Designing a nanobody against a cold shock domain

How does a protein grip a surface that is both greasy and charged? That was the problem posed by this cold shock domain-containing protein from Alphaproteobacteria. Its strands exposed a patch of aromatic rings, bordered by lysines, an arginine and an aspartate, so a partner had to cover the rings while accommodating the charges. Every structure and binding outcome here was predicted by computation, and none was measured.

Target sequence: MTTGTVKYVGPDGGWGFISRDDKQPKMFVHISEEQAAGFDEIVKGQRWAFTLKTTEDGRTSATDLKWIG

Starting nanobody: EVQLVESGGGLVRAGGSLRLSCAASLRISPDTSYAVGWFRQDPGKEREFVAAISENGLLTSYPDSVKGRFTISKDNARNAVYLQMNNLKPEDTAVYYCAVFLIRLDEDEPYEYWGQGTQVTVSS

Co-folded model of the target and the binder:
């Protein structure tokens, strides 16, 4: 389980980047993951716990977001 | 280090289809993350978001105006991003731009890289 803070929201509000507390590269977050957690929009400063999902090409994304402050 | 070249634009009748391509030459350090998007702009108007895709290709985002008609996809082997545009309408007429939002682990704002644009014209 990894934690982080939303630091950037894309121009449309539909995606953003999470700065990870473990100091690994930023994690892409999609608004659908926030909506599944009960939030309408991605906002700078949101704190999340999340699971990393890795594709066959070795890239990762955040899933299973849990709001933690 | 980031070079973007769009292609595939043209003139099409309403109801038709086009597929735009963005050849993306990306040299990304291990501490860097990115997302790729398509935007469009009519003369005299603000640039409008059309689609975005995560760097791993798994997550996509669209505004309601194009949802169900446009599909962004990514081919990592060819370093290319595509926008499939179906059921085109005259209001889809615009210059379409590919963009890369590149953000380093120790920064809070991404660098934006933009292509030159490709014209899409939809006639009635």
């Amino acid at each position: 389980m990894t934690t982080g803070t939303v630091k950037y929201v894309g121009p449309d509000g539909g995606w953003g980047f999470i700065s990870r507390d473990d100091k690994q590269p930023k994690m892409f977050v999609h608004i659908s993951e926030e909506q599944a957690a009960g939030f309408d929009e991605i906002v700078k400063g949101q704190r999340w716990a999340f699971t990393l999902k890795t594709t066959e090409d070795g890239r990762t994304s955040a899933t299973d977001l849990k709001w933690i402050g | 280090e980031v070079q973007l070249v769009e292609s595939g634009g043209g003139l099409v009748r309403a109801g038709g289809s086009l597929r735009l391509s963005c050849a993306a030459s990306l040299r990304i350090s291990p501490d860097t993350s990115y997302a790729v998007g398509w935007f469009r702009q009519d003369p005299g108007k603000e640039r409008e978001f059309v689609a975005a895709i995560s760097e791993n290709g798994l997550l996509t985002s669209y505004p309601d105006s194009v949802k169900g008609r446009f599909t962004i996809s990514k081919d990592n082997a060819r370093n290319a991003v595509y926008l499939q545009m179906n059921n085109l309408k005259p209001e889809d007429t615009a210059v379409y731009y590919c963009a890369v939002f590149l953000i380093r682990l120790d920064e809070d704002e991404p660098y934006e890289y933009w292509g030159q644009g490709t014209q899409v014209t939809v006639s009635s």

Numbering runs sequentially along each chain, without an antibody scheme, and swaps always refer to the nanobody. In the starting model, CDR3 lay against the target's Tyr8, Trp15, Phe17 and Lys26, CDR2 covered its Trp15, Phe28 and His30, and CDR1 sat between them. A script chose the swaps, making each design from the template, meaning the best design up to that point.

1. Y34I with I103L was predicted to destabilize the complex. Ile103 in CDR3 had rested on the target's Phe17 and Lys26, while Tyr34 in CDR1 only grazed Phe17. The variant had no reliable docked structure. Leucine is as greasy as isoleucine, so shape may have mattered, but the lost tyrosine could equally have been responsible.

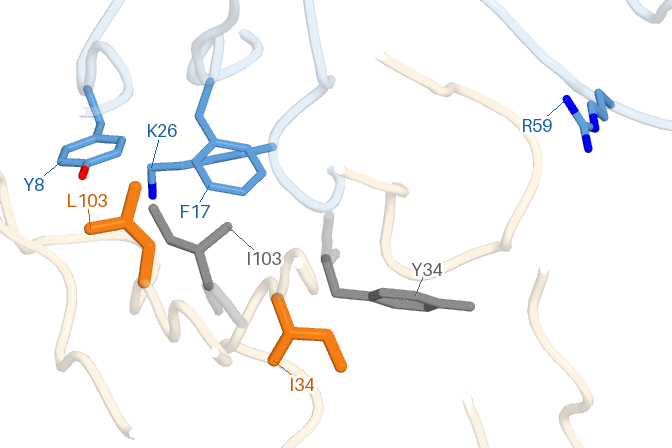
I103L and Y34I near target Tyr8, Phe17, Lys26 and Arg59, with old side chains gray, new ones orange and target residues blue. Throughout, dashed lines are the polar contacts of just the one model drawn; a bond that most other predictions lack is treated as absent in the text.

2. Under N56S, F101W, L105I and E112I, predicted binding improved. In CDR3, Trp101 kept the phenylalanine's contacts with target Pro11 and Trp15, and added packing and a hydrogen bond to Tyr8. An indole offers a broader face and an NH donor, which plausibly suited this aromatic patch. Ile105 extended its reach from target Lys23 to Gln24 and Pro25. Ser56 in CDR2 gave up packing on target Arg59, and position 112 stayed off the interface. The nanobody's Glu109 also gained a salt bridge to target Lys44. No swap could be credited alone, and all four entered the template.

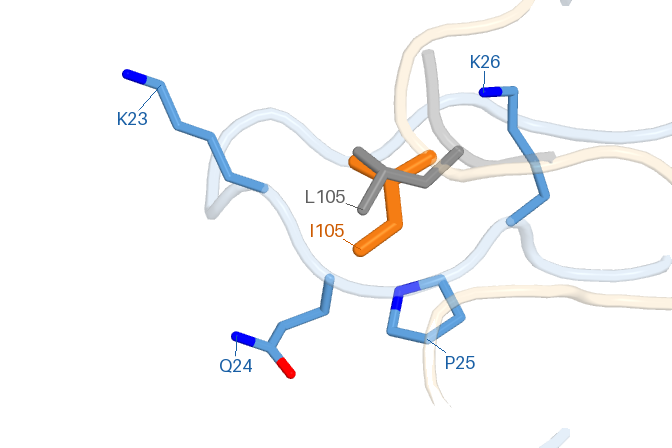
L105I beside target Lys23, Gln24, Pro25 and Lys26.

3. Binding-wise, the D31G, Y34L, S61G and I105L variant was predicted to be severely impaired. No dependable pose emerged. Ser61 in CDR2 had hydrogen-bonded to target Asp12 and leaned on Trp15, and glycine has no side chain to do either. Position 105 merely regained its starting leucine, and CDR1's Asp31 and Tyr34 had made only glancing contacts, although the new glycines might also have loosened their loops.

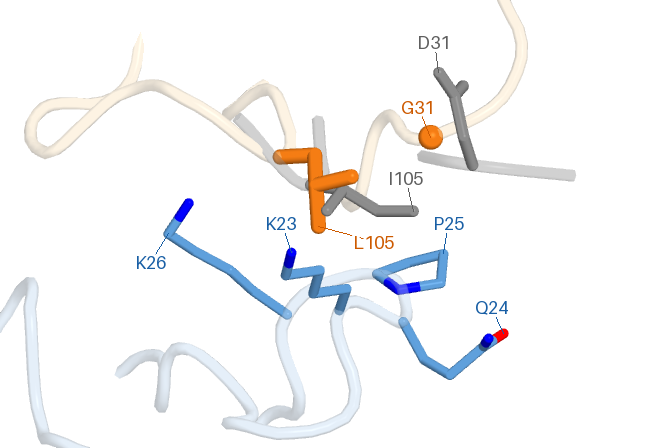
I105L and D31G, with target Lys23 through Lys26.

4. I28Y, A52L, S61Y and P110N greatly destabilized the modelled complex, leaving no credible pose. The nanobody's Ala52 and Ser61 had both sat against target Trp15, so larger side chains may have crowded that ring. Asparagine also replaced CDR3's Pro110, which had packed on target Tyr8. Ile28 in CDR1 had made no lasting contact.

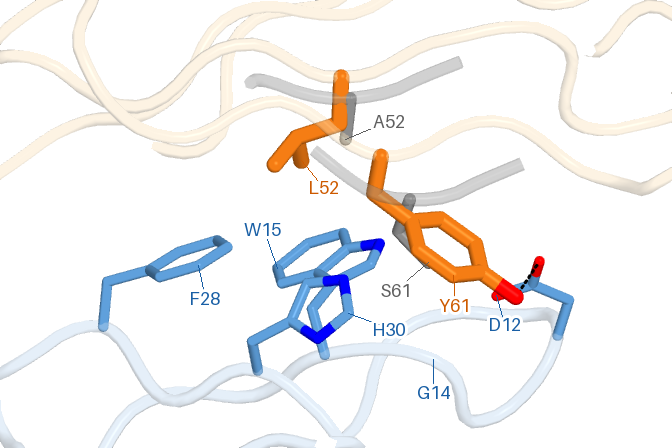
S61Y and A52L around target Asp12, Trp15, Phe28 and His30.

5. Predicted binding under S33G, E55A, S61N and I103L was badly impaired. The model could not place the nanobody with confidence. The swaps removed the hydroxyl of CDR1's Ser33, which had bonded to the backbone of target Lys26, and the charge of CDR2's Glu55, which had paired with target Arg59. Asn61 remained polar but was bulkier than serine, and Leu103 reshaped a contact with target Phe17. The blame could not be divided.

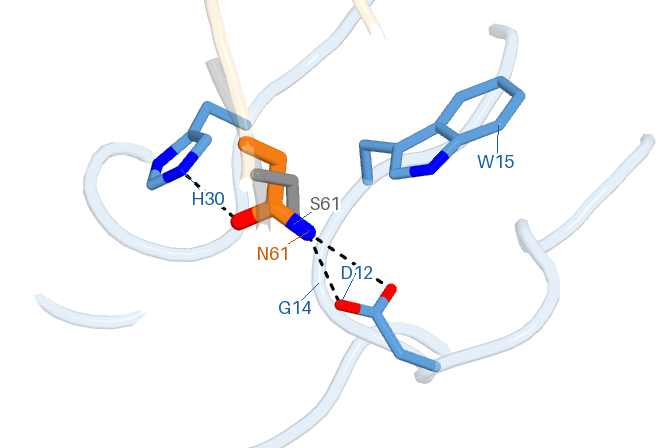
S61N near target Asp12, Gly14, Trp15 and His30.

6. The D31Y, S33L, I105F and D108S variant was expected to bind far more weakly, and its docking was unresolved. The nanobody's Ser33 and Ile105 had both hydrogen-bonded to target Lys26. Leucine cannot replace a serine's hydroxyl, and phenylalanine may have been too large beside target Lys23 to Pro25. The two aspartates had only brushed the target.

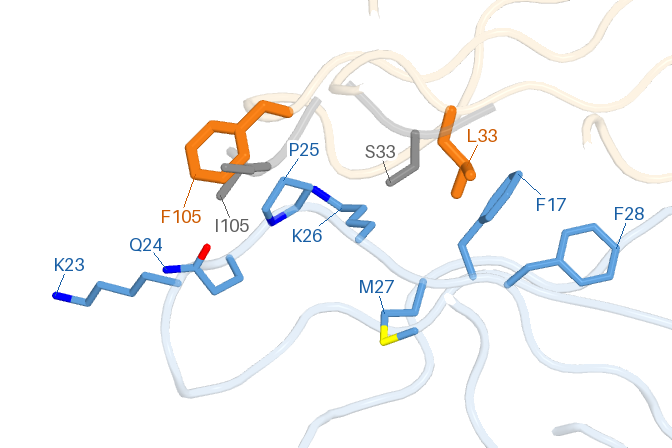
I105F and S33L, with target Phe17 and Lys23 through Phe28.

7. L59E with I103F stabilized the predicted complex. Phe103 kept the contacts with target Phe17 and Lys26 and also reached Tyr8, as a larger ring might among aromatics. In CDR2, Glu59 lay on target Phe28 and His30 just as leucine had, perhaps using its methylenes for packing while its charge stayed near water. The nanobody's Ser33 and Ala35 also gained contact with Phe17. Either swap could have supplied the benefit, and this became the template.

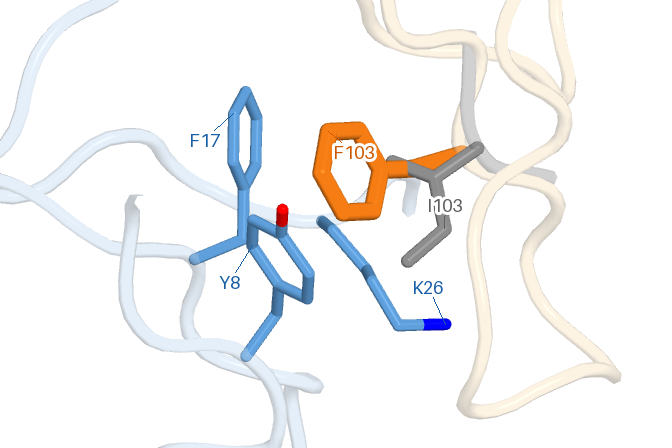
I103F among target Tyr8, Phe17 and Lys26.

8. Under A35D, E55N, L58K and R104F, predicted binding fell sharply. No trustworthy complex formed. Ala35 in CDR1 had been tucked against target Trp15 and Phe17, where a carboxylate would probably be costly to bury. Asn55 could not keep the salt bridge to target Arg59, and Lys58 put a charge where leucine had packed on target Thr55. Arg104 had bonded to the target through its backbone.

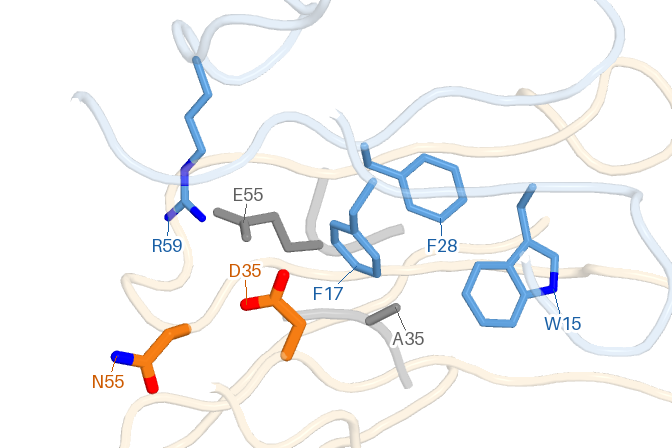
A35D and E55N, with target Trp15, Phe17, Phe28 and Arg59.

9. Binding-wise, the I28L, E55Q, F103I and Y111E variant was predicted to be improved. Gln55 gave up the salt bridge to target Arg59, and the restored Ile103 no longer reached target Tyr8, so neither contact was essential. Positions 28 and 111 had no steady contact before or after. The nanobody's Ser56 gained a backbone hydrogen bond to Arg59, but other contacts disappeared, and the interface did not readily explain the gain. This became the template, retaining Glu59.

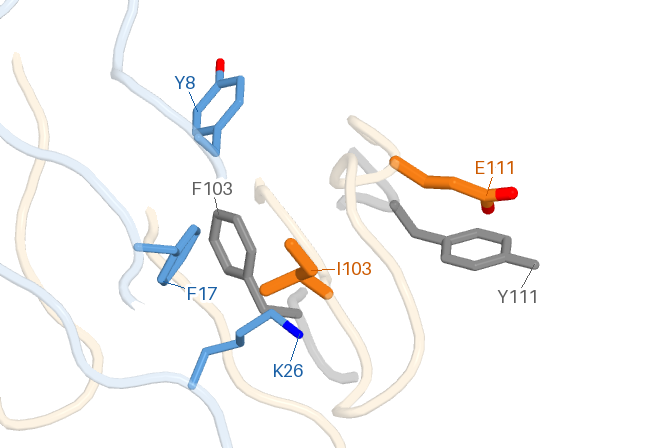
F103I and Y111E, with target Tyr8, Phe17 and Lys26.

10. I105A with D106Y left the predicted stability of the complex about the same. Ala105 lost the packing on target Lys23, Gln24 and Pro25 but kept its backbone hydrogen bond to Lys26. Tyr106 only skimmed Lys26, as aspartate had. The main chain therefore seemed to matter more than the side chains in this stretch of CDR3. The template stayed.

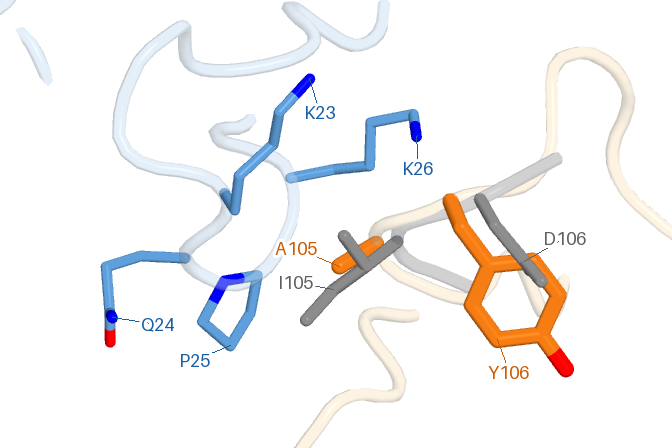
I105A and D106Y beside target Lys23 through Lys26.

11. Binding under W101L and D108L was computed to be greatly impaired. Leu101 still touched target Trp15 but lost Pro11 and both the packing and the hydrogen bond with Tyr8. Leu108 lost the aspartate's salt bridge to target Lys7. A leucine probably could not span the surface that the indole had covered, although this pair alone could not separate the two losses.

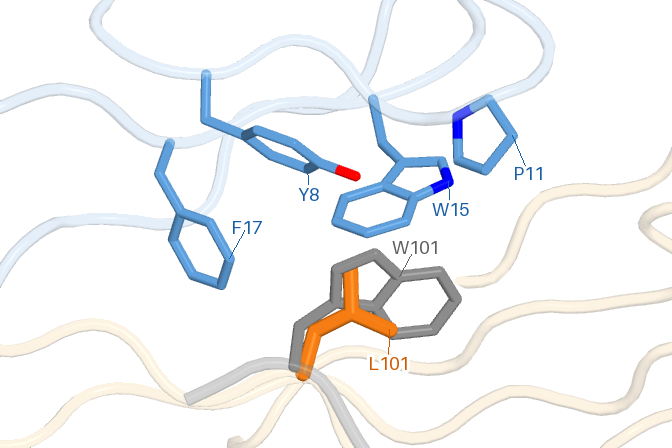
W101L against target Tyr8, Pro11, Trp15 and Phe17.

12. The A52P, G57I, E59Y and S61Y variant was predicted to bind much less well. All four swaps lay in CDR2. Pro52 left target Trp15, Tyr61 lost both Asp12 and Trp15, and Ile57 made no steady contact. Tyr59 found a hydrogen bond to target Glu33 and kept His30, but left Phe28. Neighboring contacts with target Thr55 and Arg59 vanished too, suggesting that the loop had been displaced.

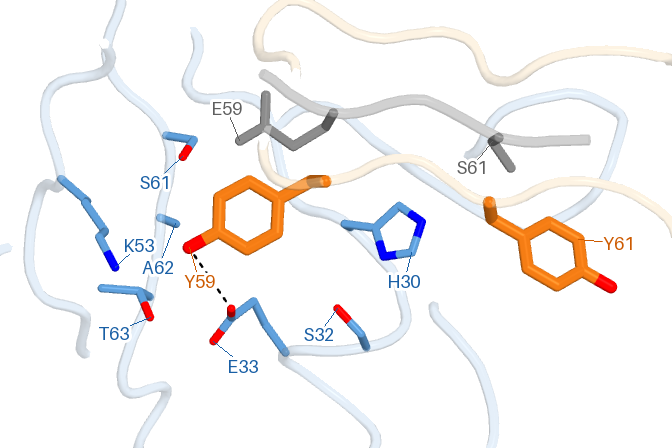
E59Y and S61Y near target His30, Ser32, Glu33 and Lys53.

13. S29G, L102A, R104A and E107D left the modelled complex about as stable as before. Positions 29 and 102 had no steady hold on the target, and Ala104 and Asp107 preserved their backbone hydrogen bonds to target Lys26. The salt bridge from the nanobody's Asp108 to target Lys7 disappeared without evident cost, which pointed toward Trp101 as the more serious loss in design 11. The template was kept.

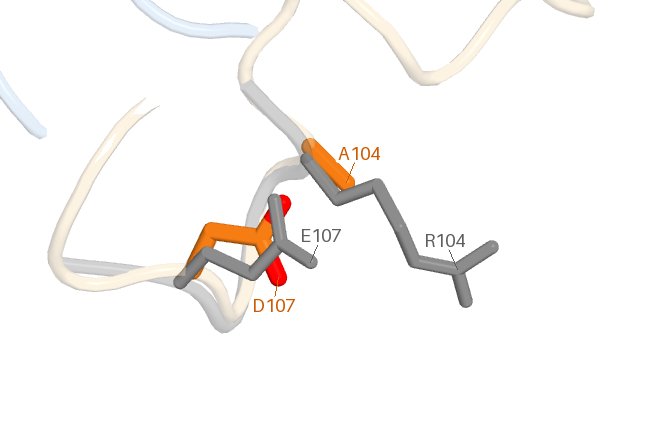
R104A and E107D, with no target residue near enough to be drawn.

14. Under R104S and E107D, predicted binding was preserved. Both CDR3 positions again held target Lys26 through their backbones. Arginine, alanine and serine had now all served at 104, as one would expect if the main chain made the bond. These swaps were not carried forward.

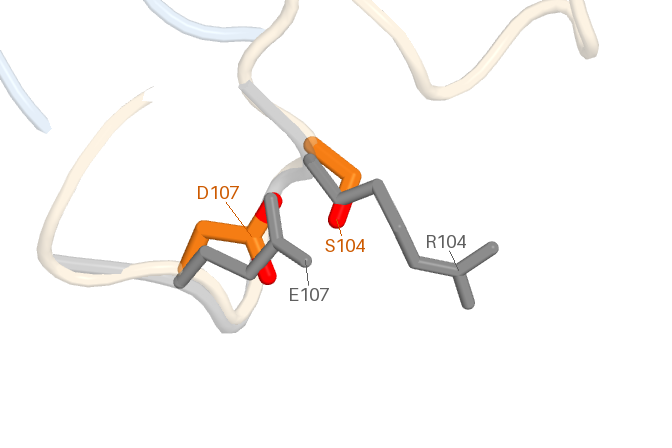
R104S and E107D, with the target's residues too distant to appear.

15. Binding-wise, the S56W and P110I variant was impaired in the prediction. Trp56 kept the backbone bond to target Arg59 and added packing on Arg59 and target Thr60. Ile110 kept target Tyr8 and added Phe17. However, the nanobody's Glu109 lost its salt bridge to target Lys44. Removing proline may have relaxed a useful bend in CDR3, but the cause was uncertain, and extra contact had not meant a better design.

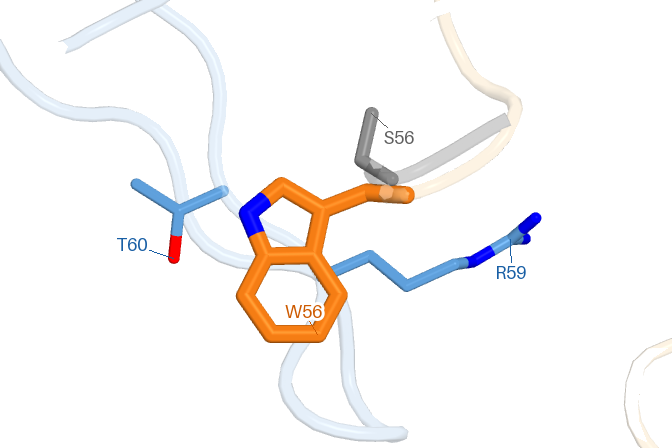
S56W beside target Arg59 and Thr60.

16. Y34E, A52D, S56T and L58E were predicted to destabilize the complex severely. Glu34 and Glu58 formed salt bridges with target Arg59 and Lys53, respectively, and Thr56 traded its backbone bond for packing on target Thr55. But Asp52, still against target Trp15, sat close to Asp12, and the nanobody's Glu59 left Phe28 and approached target Glu33. The backbone bond from the nanobody's Thr60 to target His30 was also lost. Repulsion between like charges and a shifted CDR2 probably outweighed the new ion pairs.

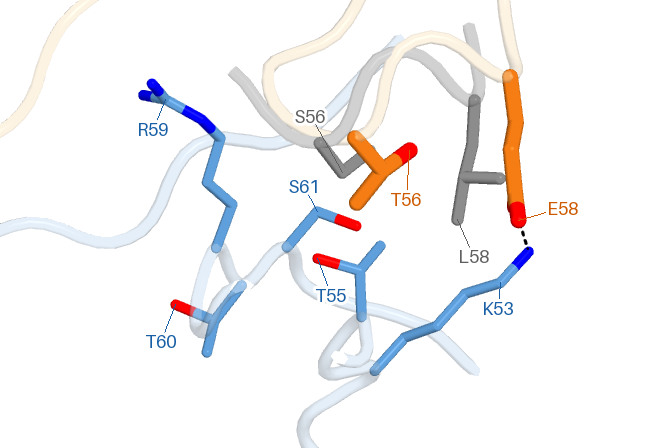
S56T and L58E near target Lys53, Thr55 and Arg59, with the old binder laid onto the new pose.

17. Predicted binding under P30T, E59L, S61H and I103R was heavily impaired, with no convincing pose. Leu59 had been tolerated in earlier templates, and Pro30 in CDR1 had scarcely met the target. The likelier culprits were His61, a ring where serine had fitted by target Asp12 and Trp15, and Arg103, a positive charge facing target Phe17 and Lys26.

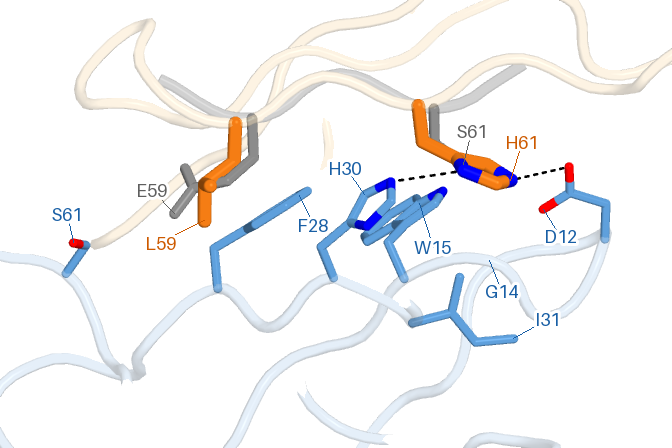
S61H and E59L around target Asp12, Trp15, Phe28 and His30.

The best overall was design 9, which carried I28L, E55Q, N56S, L59E, F101W, L105I, Y111E and E112I. It was predicted to bind far better than the starting nanobody, with moderate confidence in the modelled interface.

Final nanobody: EVQLVESGGGLVRAGGSLRLSCAASLRLSPDTSYAVGWFRQDPGKEREFVAAISQSGLETSYPDSVKGRFTISKDNARNAVYLQMNNLKPEDTAVYYCAVWLIRIDEDEPEIYWGQGTQVTVSS

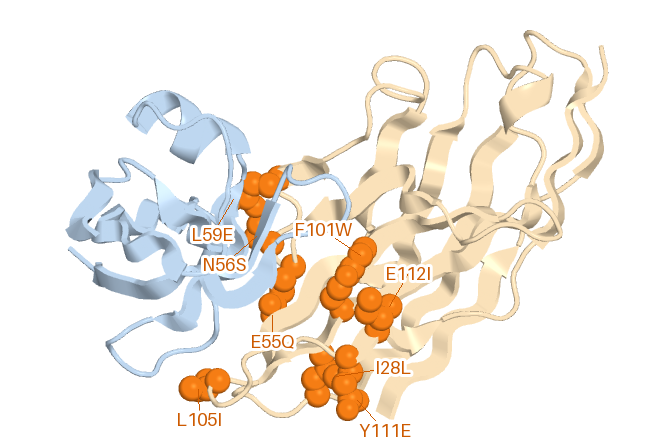
The final complex, with the target pale blue, the nanobody pale orange and side chains that differ from the start as orange spheres.

So what did this target want? The predictions favored a broad aromatic at nanobody position 101, preferably tryptophan, spanning the target's Tyr8, Pro11 and Trp15. They favored isoleucine or phenylalanine at 103 over target Phe17 and Lys26, and a side chain at 59, such as glutamate, that could lie along Phe28 and His30. They also favored small residues near the target's rings: alanine at 35 and 52, serine at 33 for the Lys26 backbone, and serine at 61 for Asp12. Every design that replaced one of these small residues fared far worse, though always alongside other swaps.

Backbone hydrogen bonds from nanobody positions 104, 105 and 107 to target Lys26 persisted through several side-chain changes, so the predictions favored keeping the shape of that loop, along with the bond from position 60 to target His30. They argued against bulk or negative charge beside target Trp15, acids close to Asp12, and gaining peripheral contacts or salt bridges at the expense of the fit over the aromatic patch.